# Design review: a three-helix minibinder against a cysteine-rich CPCC domain

The target is a cysteine-rich CPCC domain-containing protein from Paenibacillus. Each change in binding was predicted by computation, not measured, and the structures described here are computed models too.

Target sequence: MKHYCPVCGFPDLDEKPYIKNSEAGSFDICPCCAFHFGYNPKHTIPEYRFSWIKNGAEWLSEEDKPNDWRLEMQLKNLGITLE

Starting binder, 66 residues: QKLSKKEKRILIKRIIKIIRKHDEIQIEKQYEENGGDIELYEELLRKMERVSTKRLVKFAERILRQ

In silico complex, binder last:
Amino acid sequence: MKHYCPVCGFPDLDEKPYIKNSEAGSFDICPCCAFHFGYNPKHTIPEYRFSWIKNGAEWLSEEDKPNDWRLEMQLKNLGITLE
Amino acid sequence: QKLSKKEKRILIKRIIKIIRKHDEIQIEKQYEENGGDIELYEELLRKMERVSTKRLVKFAERILRQ
């Protein structure tokens, strides 16, 4: 089963980012935004997302980036629009 | 920027060790905060061990680049 990254909306995480509603993270690293669940503090997700977008929404693992990738479409997975 | 390929590999390994140490500390913290839940503790250890080595190396490379 695949899971969404709560930072950038990447849809194919192999592990659930967090156990229930806790800080107990998977310790996985999103291949898109590079957020490290359990290492990077959960409360920093909004500011990490903003910074990541501001810096060009760079992928950690370029080989995992879809050919027709669009930032706006991925953020819709989180209910976020860029306005 | 002046670092040789060998020096970069050494530093990446050190960064990964630091990240792993931090992760272990977080696991201990979660264990304590959840009343000594041994099943949670063991699950978190398994999750930490399952983290992709490739992604961890890439993450460390990005830290070193900065």

The site poses a mixed chemical problem. Its middle offers nonpolar and aromatic surface, including the target's F27, I29, A34 and Y39, with I19 and L60 further out. Around this lie acidic residues: E15, D28, E58, E63 and D64. A binder must cover the greasy surface without stranding charge on it, yet still answer the acids at the edges. The starting binder was modelled as three helices. Helix 1 faced F27 and Y39, helix 2 ran past I19, A24 and F27, and helix 3 set F59 among I29, A34, H36 and Y39, with basic residues near the acids. This design was the first reference, and each trial below was compared with the reference of its moment.

## Trial 1: R50P

R50, on helix 2 of the binder, was swapped for proline. The result was a large predicted loss, and the reference stayed as it was. R50 had formed a salt bridge with the target's E15. With P50 the model no longer settled on a trustworthy placement of the binder, so no new contacts can be read. The likely reason is that proline disrupts helices, which would cost more than one salt bridge.

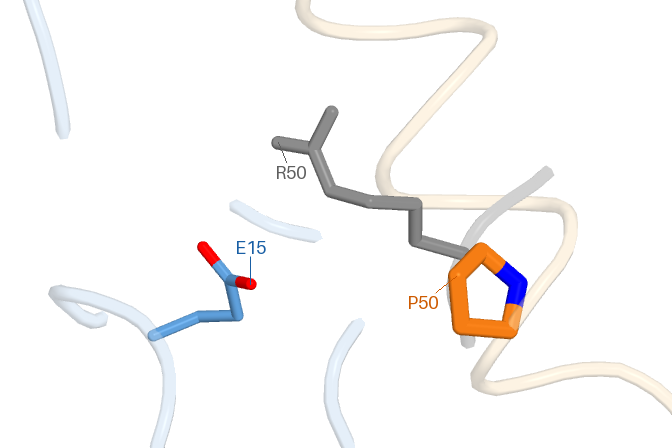
R50P on the binder, with the target's E15; the old side chain is gray, the new one orange and the target blue. Throughout, dashed lines are the polar contacts of just the one model drawn; a bond that most other predictions lack is treated as absent in the text.

## Trial 2: Q26I

Q26, on helix 1, became isoleucine. Predicted binding hardly moved, and the reference was kept. Q26 had lain against the target's F27; I26 held that contact and added Y39. Meanwhile the binder's F59 lost its own contact with Y39. One contact was perhaps traded for another, which would fit the flat result.

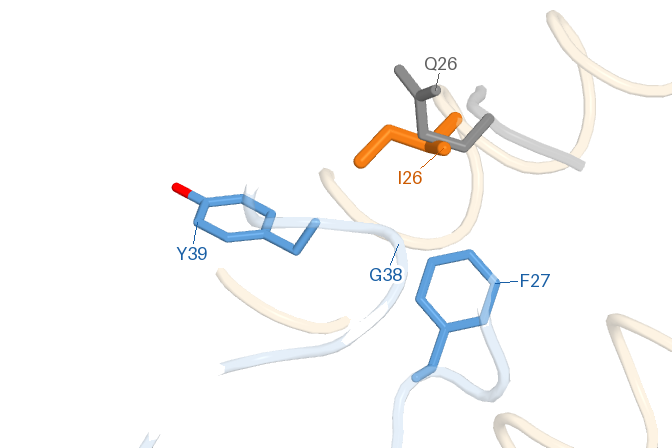
Q26I on the binder, with the target's F27, G38 and Y39.

## Trial 3: K58Y

K58, on helix 3, was exchanged for tyrosine. This brought a predicted loss, so the swap was not carried forward. The lysine had touched the target's L60 and S61 and formed a salt bridge with E63. With Y58 the modelled interface was too uncertain to interpret. Tyrosine removes the positive charge and adds bulk, and either might have contributed; the model does not show which.

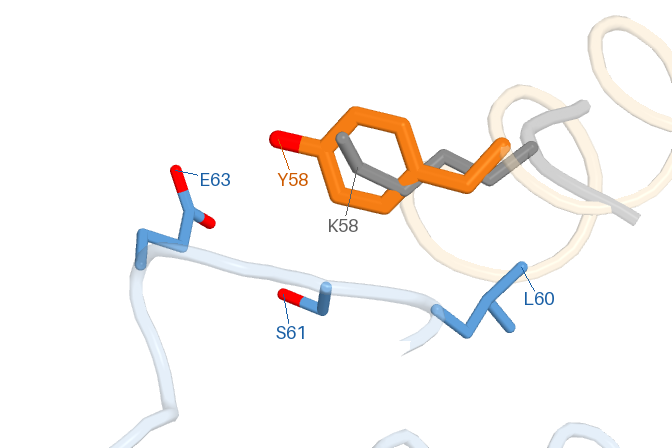
K58Y on the binder, with the target's L60, S61 and E63.

## Trial 4: K58L

The same lysine was swapped for leucine. Here came a predicted gain, and the design with L58 became the new reference. L58 kept the contacts with the target's L60 and S61 but gave up the salt bridge with E63, an acid that the binder's K54 could also pair with. A compact nonpolar side chain probably suits L60 better than a charged one, and it avoids tyrosine's bulk.

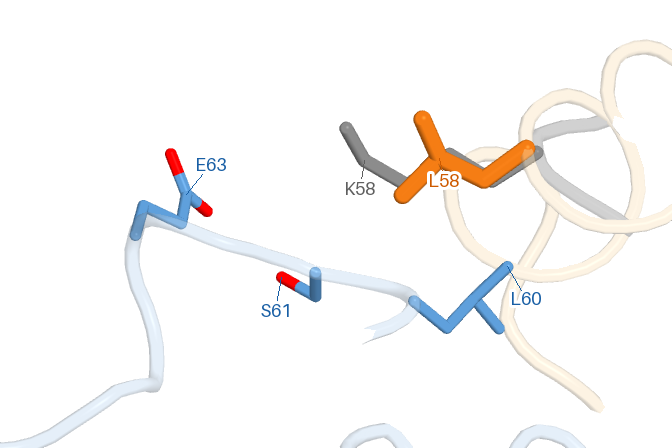
K58L on the binder, with the target's L60, S61 and E63.

## Trial 5: M48I

M48, on helix 2, became isoleucine. The outcome was a predicted loss, and the reference kept its methionine. Before and after, the side chain rested on the target's F27, so the contacts do not explain the drop. Isoleucine is shorter and branched, and may simply fill the space beside that ring less well.

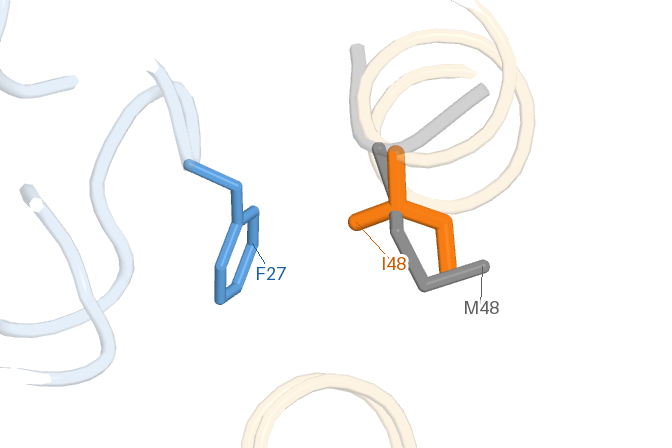
M48I on the binder, with the target's F27.

## Trial 6: R55K

R55, on helix 3, was replaced by lysine. There was no predicted change to speak of, and the arginine stayed. Both side chains made a salt bridge with the target's D28, hydrogen-bonded to the backbone of I29 and lay against I29. Only the arginine also touched P31. Since the two share a positive charge and a long reach, keeping the main polar contacts probably accounts for the near tie.

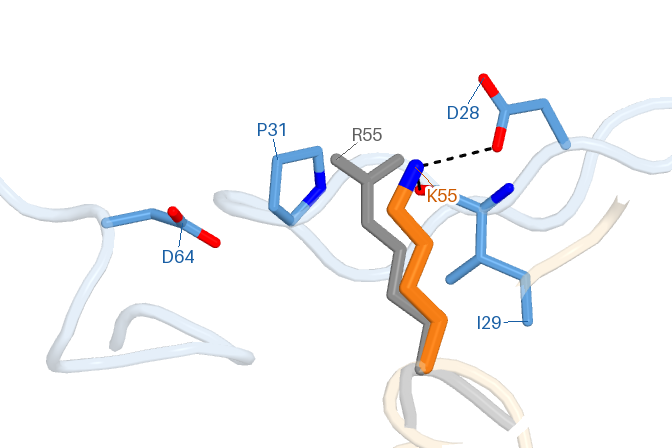
R55K on the binder, with the target's D28, I29, P31 and D64.

## Trial 7: I19L

I19, on the binder's helix 1, was swapped for leucine. Predicted binding came out level, and the reference was unchanged. This residue, not to be confused with the target's own I19, sat against the target's Y39 and did so equally as leucine. The two side chains are nonpolar and alike in size, which is likely why they were interchangeable here.

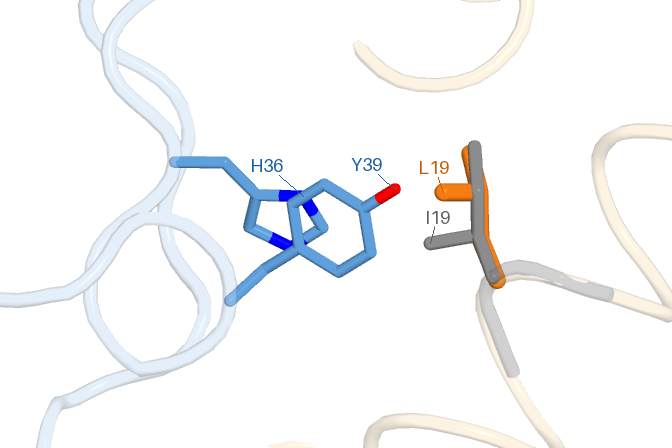
I19L on the binder, with the target's H36 and Y39.

## Trial 8: K54R

K54, on helix 3, became arginine. Again the prediction showed no meaningful difference, and the lysine was retained. K54 had formed a salt bridge with the target's E63. R54 kept it, added a second with D64, hydrogen-bonded to S61 and lay against E63. On paper that is a richer set of contacts, yet it brought no predicted gain, and the contacts do not say why.

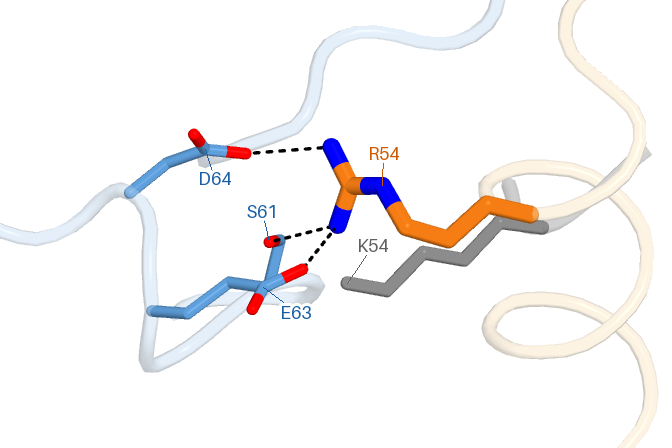
K54R on the binder, with the target's S61, E63 and D64.

## Trial 9: V51L

V51, in the loop between helices 2 and 3, was exchanged for leucine. A predicted loss followed, and valine stayed in the reference. V51 had rested on the target's F27; L51 left that ring for D28 and I29. Elsewhere, the binder's D37 gained a salt bridge with K20, while F59 lost its contact with H36. The larger leucine may not have fitted where valine had been, and the new salt bridge did not make up the difference.

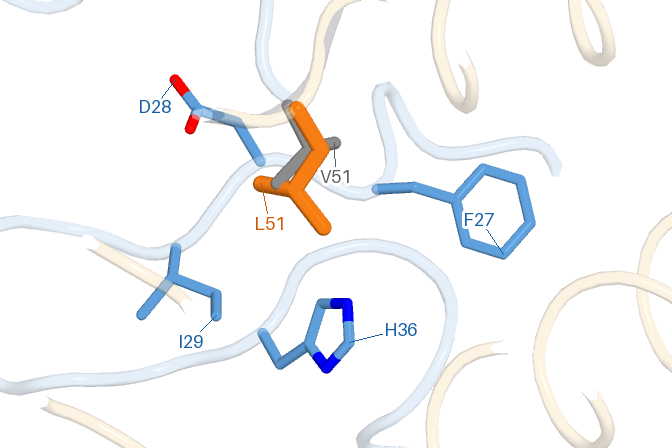
V51L on the binder, with the target's F27, D28, I29 and H36.

## Trial 10: Q30L/R62N

Two swaps were made together: Q30 on helix 1 to leucine, and R62 on helix 3 to asparagine. The pair gave a predicted loss and was dropped. L30 still touched the target's A24, as Q30 had. R62 had made a salt bridge with E58, hydrogen-bonded to the backbone of W59 and lain against L60; N62 kept only L60. The binder's L40 also lost the target's I19, and R65 lost its salt bridge with E58. Asparagine is shorter and uncharged, which plausibly explains the missing polar contacts, but the trial cannot divide the loss between the two swaps.

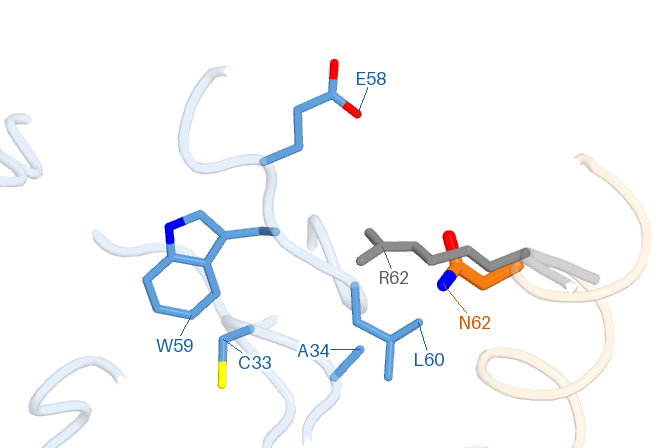
R62N on the binder, with the target's C33, A34, E58, W59 and L60.

## Trial 11: D23M

D23, on helix 1, was swapped for methionine. The result was a large predicted gain, and the design with M23 became the new reference, still carrying L58. D23 had placed its negative charge against the target's F27. M23 kept that contact and reached H36 as well. A long nonpolar side chain is probably a better neighbor for an aromatic ring than a charged one.

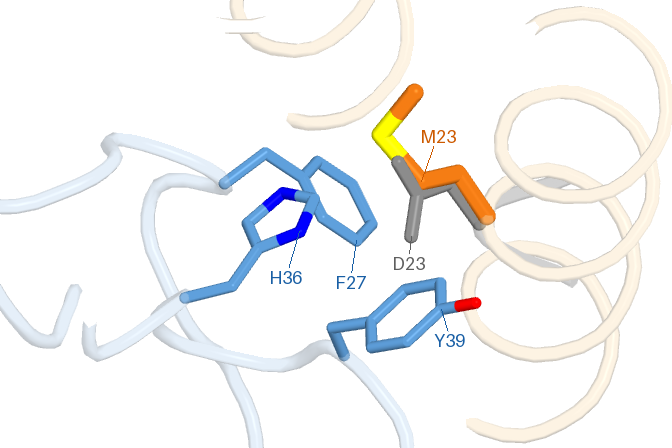
D23M on the binder, with the target's F27, H36 and Y39.

## Trial 12: H22D/M48A

H22 on helix 1 became aspartate, and M48 on helix 2 became alanine. Together they produced a predicted loss, and the reference kept H22 and M48. D22 still lay against the target's Y39 and added a hydrogen bond to it. A48 still touched F27, but the binder's Q26 lost its contact with that ring. The shrunken side chain at 48 may have left F27 less well covered, though the pair does not isolate either swap.

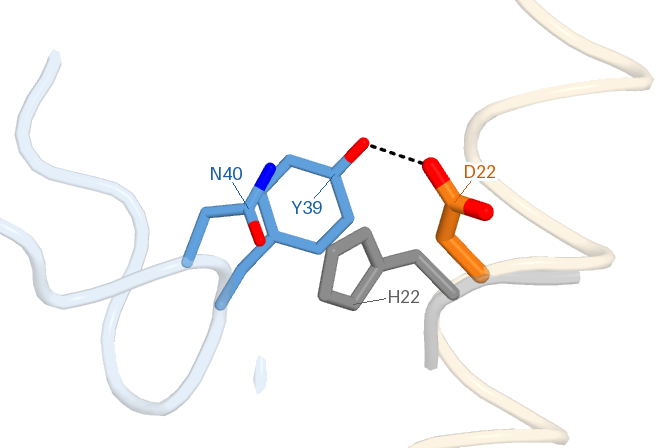
H22D on the binder, with the target's Y39 and N40.

## Trial 13: I38E

I38, on helix 2, was replaced by glutamate. Predicted binding was about the same, and the isoleucine remained. Neither side chain had a steady contact with the target. That probably explains why even a change from nonpolar to charged made so little difference.

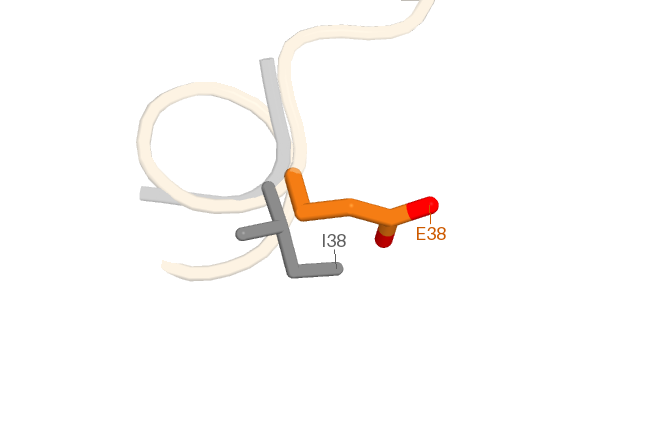
I38E on the binder, with no target residue close enough to be drawn.

## Trial 14: H22D/Q26I

On helix 1, H22 became aspartate and Q26 became isoleucine. This pair brought a predicted gain and set a new reference, joining L58 and M23. D22 stayed against the target's Y39. I26 moved from F27 to Y39, and M23 lost its contact with H36 while keeping F27. A nonpolar isoleucine beside Y39 is a plausible help, but Q26I alone had been neutral in an earlier reference, and H22D was never tried alone. The gain therefore belongs to the pair.

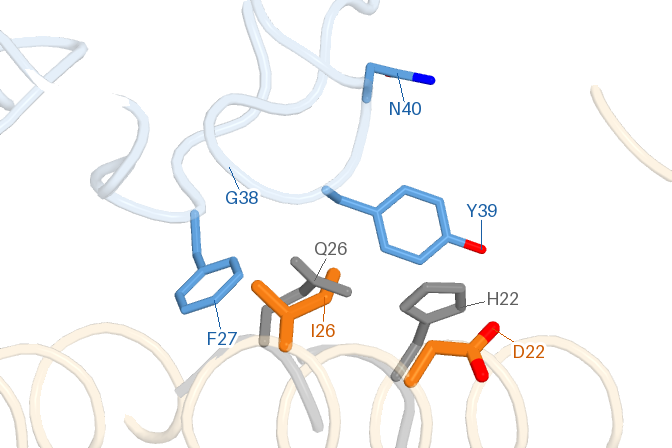
H22D and Q26I on the binder, with the target's F27, G38, Y39 and N40.

## Trial 15: Q30Y/L44K

Q30 on helix 1 was swapped for tyrosine, and L44 on helix 2 for lysine. A large predicted loss followed, and neither swap was kept. Y30 held the contact with the target's A24. L44 had also touched A24; K44 instead lay against F27 and hydrogen-bonded to the backbone of G25. Putting a charge in a largely nonpolar stretch may have cost more than that bond returned, but the swaps were not separated.

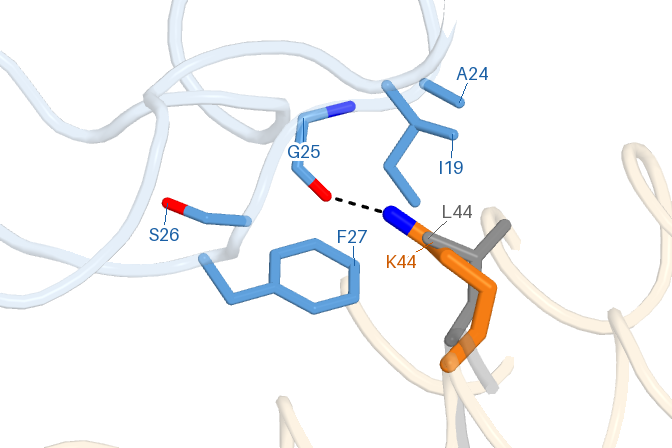
L44K on the binder, with the target's I19, A24, G25, S26 and F27.

## Trial 16: L44V

L44 was then changed to valine alone. The prediction was a loss, and leucine stayed. V44 gave up the target's A24 and touched I19 and F27 instead, while the binder's D22 gained a hydrogen bond to Y39. More contacts were listed, yet the design fared worse. Valine's smaller size may have left the space beside A24 poorly filled.

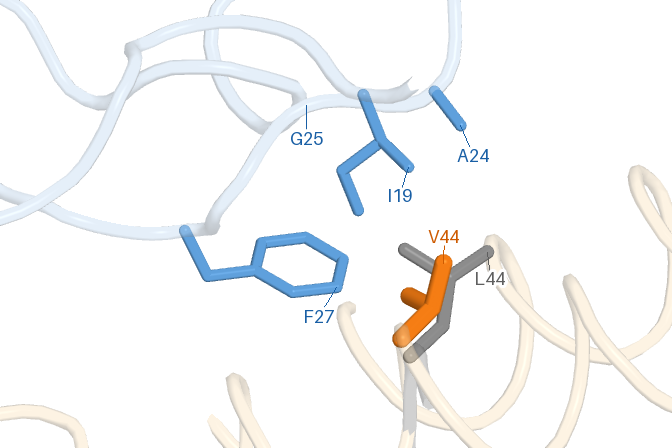
L44V on the binder, with the target's I19, A24, G25 and F27.

## Trial 17: I19F

I19, on the binder's helix 1, became phenylalanine. This gave a large predicted loss, and the reference stood. F19 still lay against the target's Y39, and D22 gained a hydrogen bond to that residue. However, the binder's F59 lost its contacts with I29, H36 and Y39. The bulkier ring probably disturbed the packing around F59, a problem the similarly sized leucine had not caused.

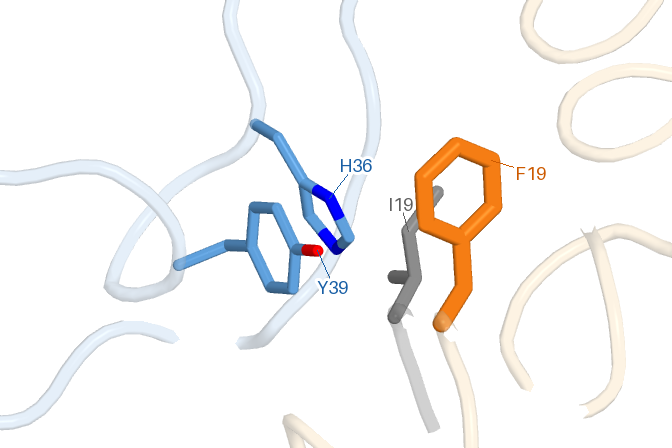
I19F on the binder, with the target's H36 and Y39.

## The best design

The best design overall was the one from trial 14, carrying H22D, D23M, Q26I and K58L. It showed a large predicted gain over the starting binder, with a confidently modelled interface. Whether it binds in reality is unknown.

Best binder sequence: QKLSKKEKRILIKRIIKIIRKDMEIIIEKQYEENGGDIELYEELLRKMERVSTKRLVLFAERILRQ

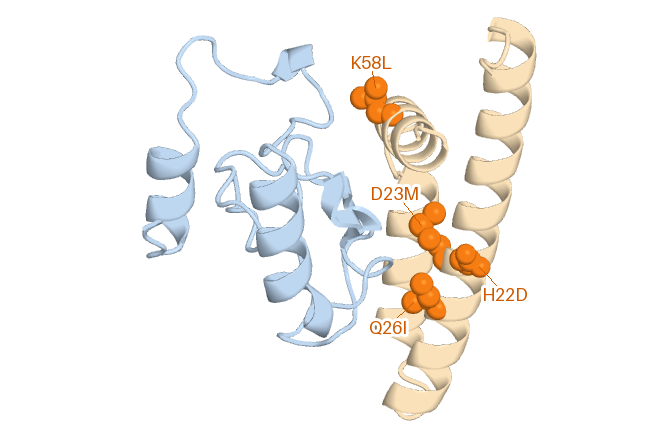
The whole complex, with the target pale blue, the binder pale orange and the side chains that differ from the start shown as orange spheres.

## What this target wants from a binder

The predictions favor nonpolar side chains over the target's F27 and Y39. Methionine did best of the two residues tried at 23, and methionine at 48 beat isoleucine; alanine there lost only as part of a pair. Valine at 51 was preferred to leucine. At 19, isoleucine and leucine were equivalent, but phenylalanine was costly, apparently because F59 needs its place among I29, A34, H36 and Y39. D22 with I26 is favored as a pair, not as two proven swaps.

Near A24, leucine at 44 is favored over valine, and probably over lysine. Near L60, leucine at 58 beat both lysine and tyrosine.

At the acidic edge, the predictions favor long basic side chains: lysine or arginine at 54 and 55, facing E63 and D28. R62, near E58, looks worth keeping, though its only swap came with another. Things to avoid are proline at 50, a charge facing F27 from position 23, and extra bulk at 19 or 51. More contacts did not reliably mean a better prediction. Position 38, away from the target, tolerated both isoleucine and glutamate, so it offers freedom for other needs.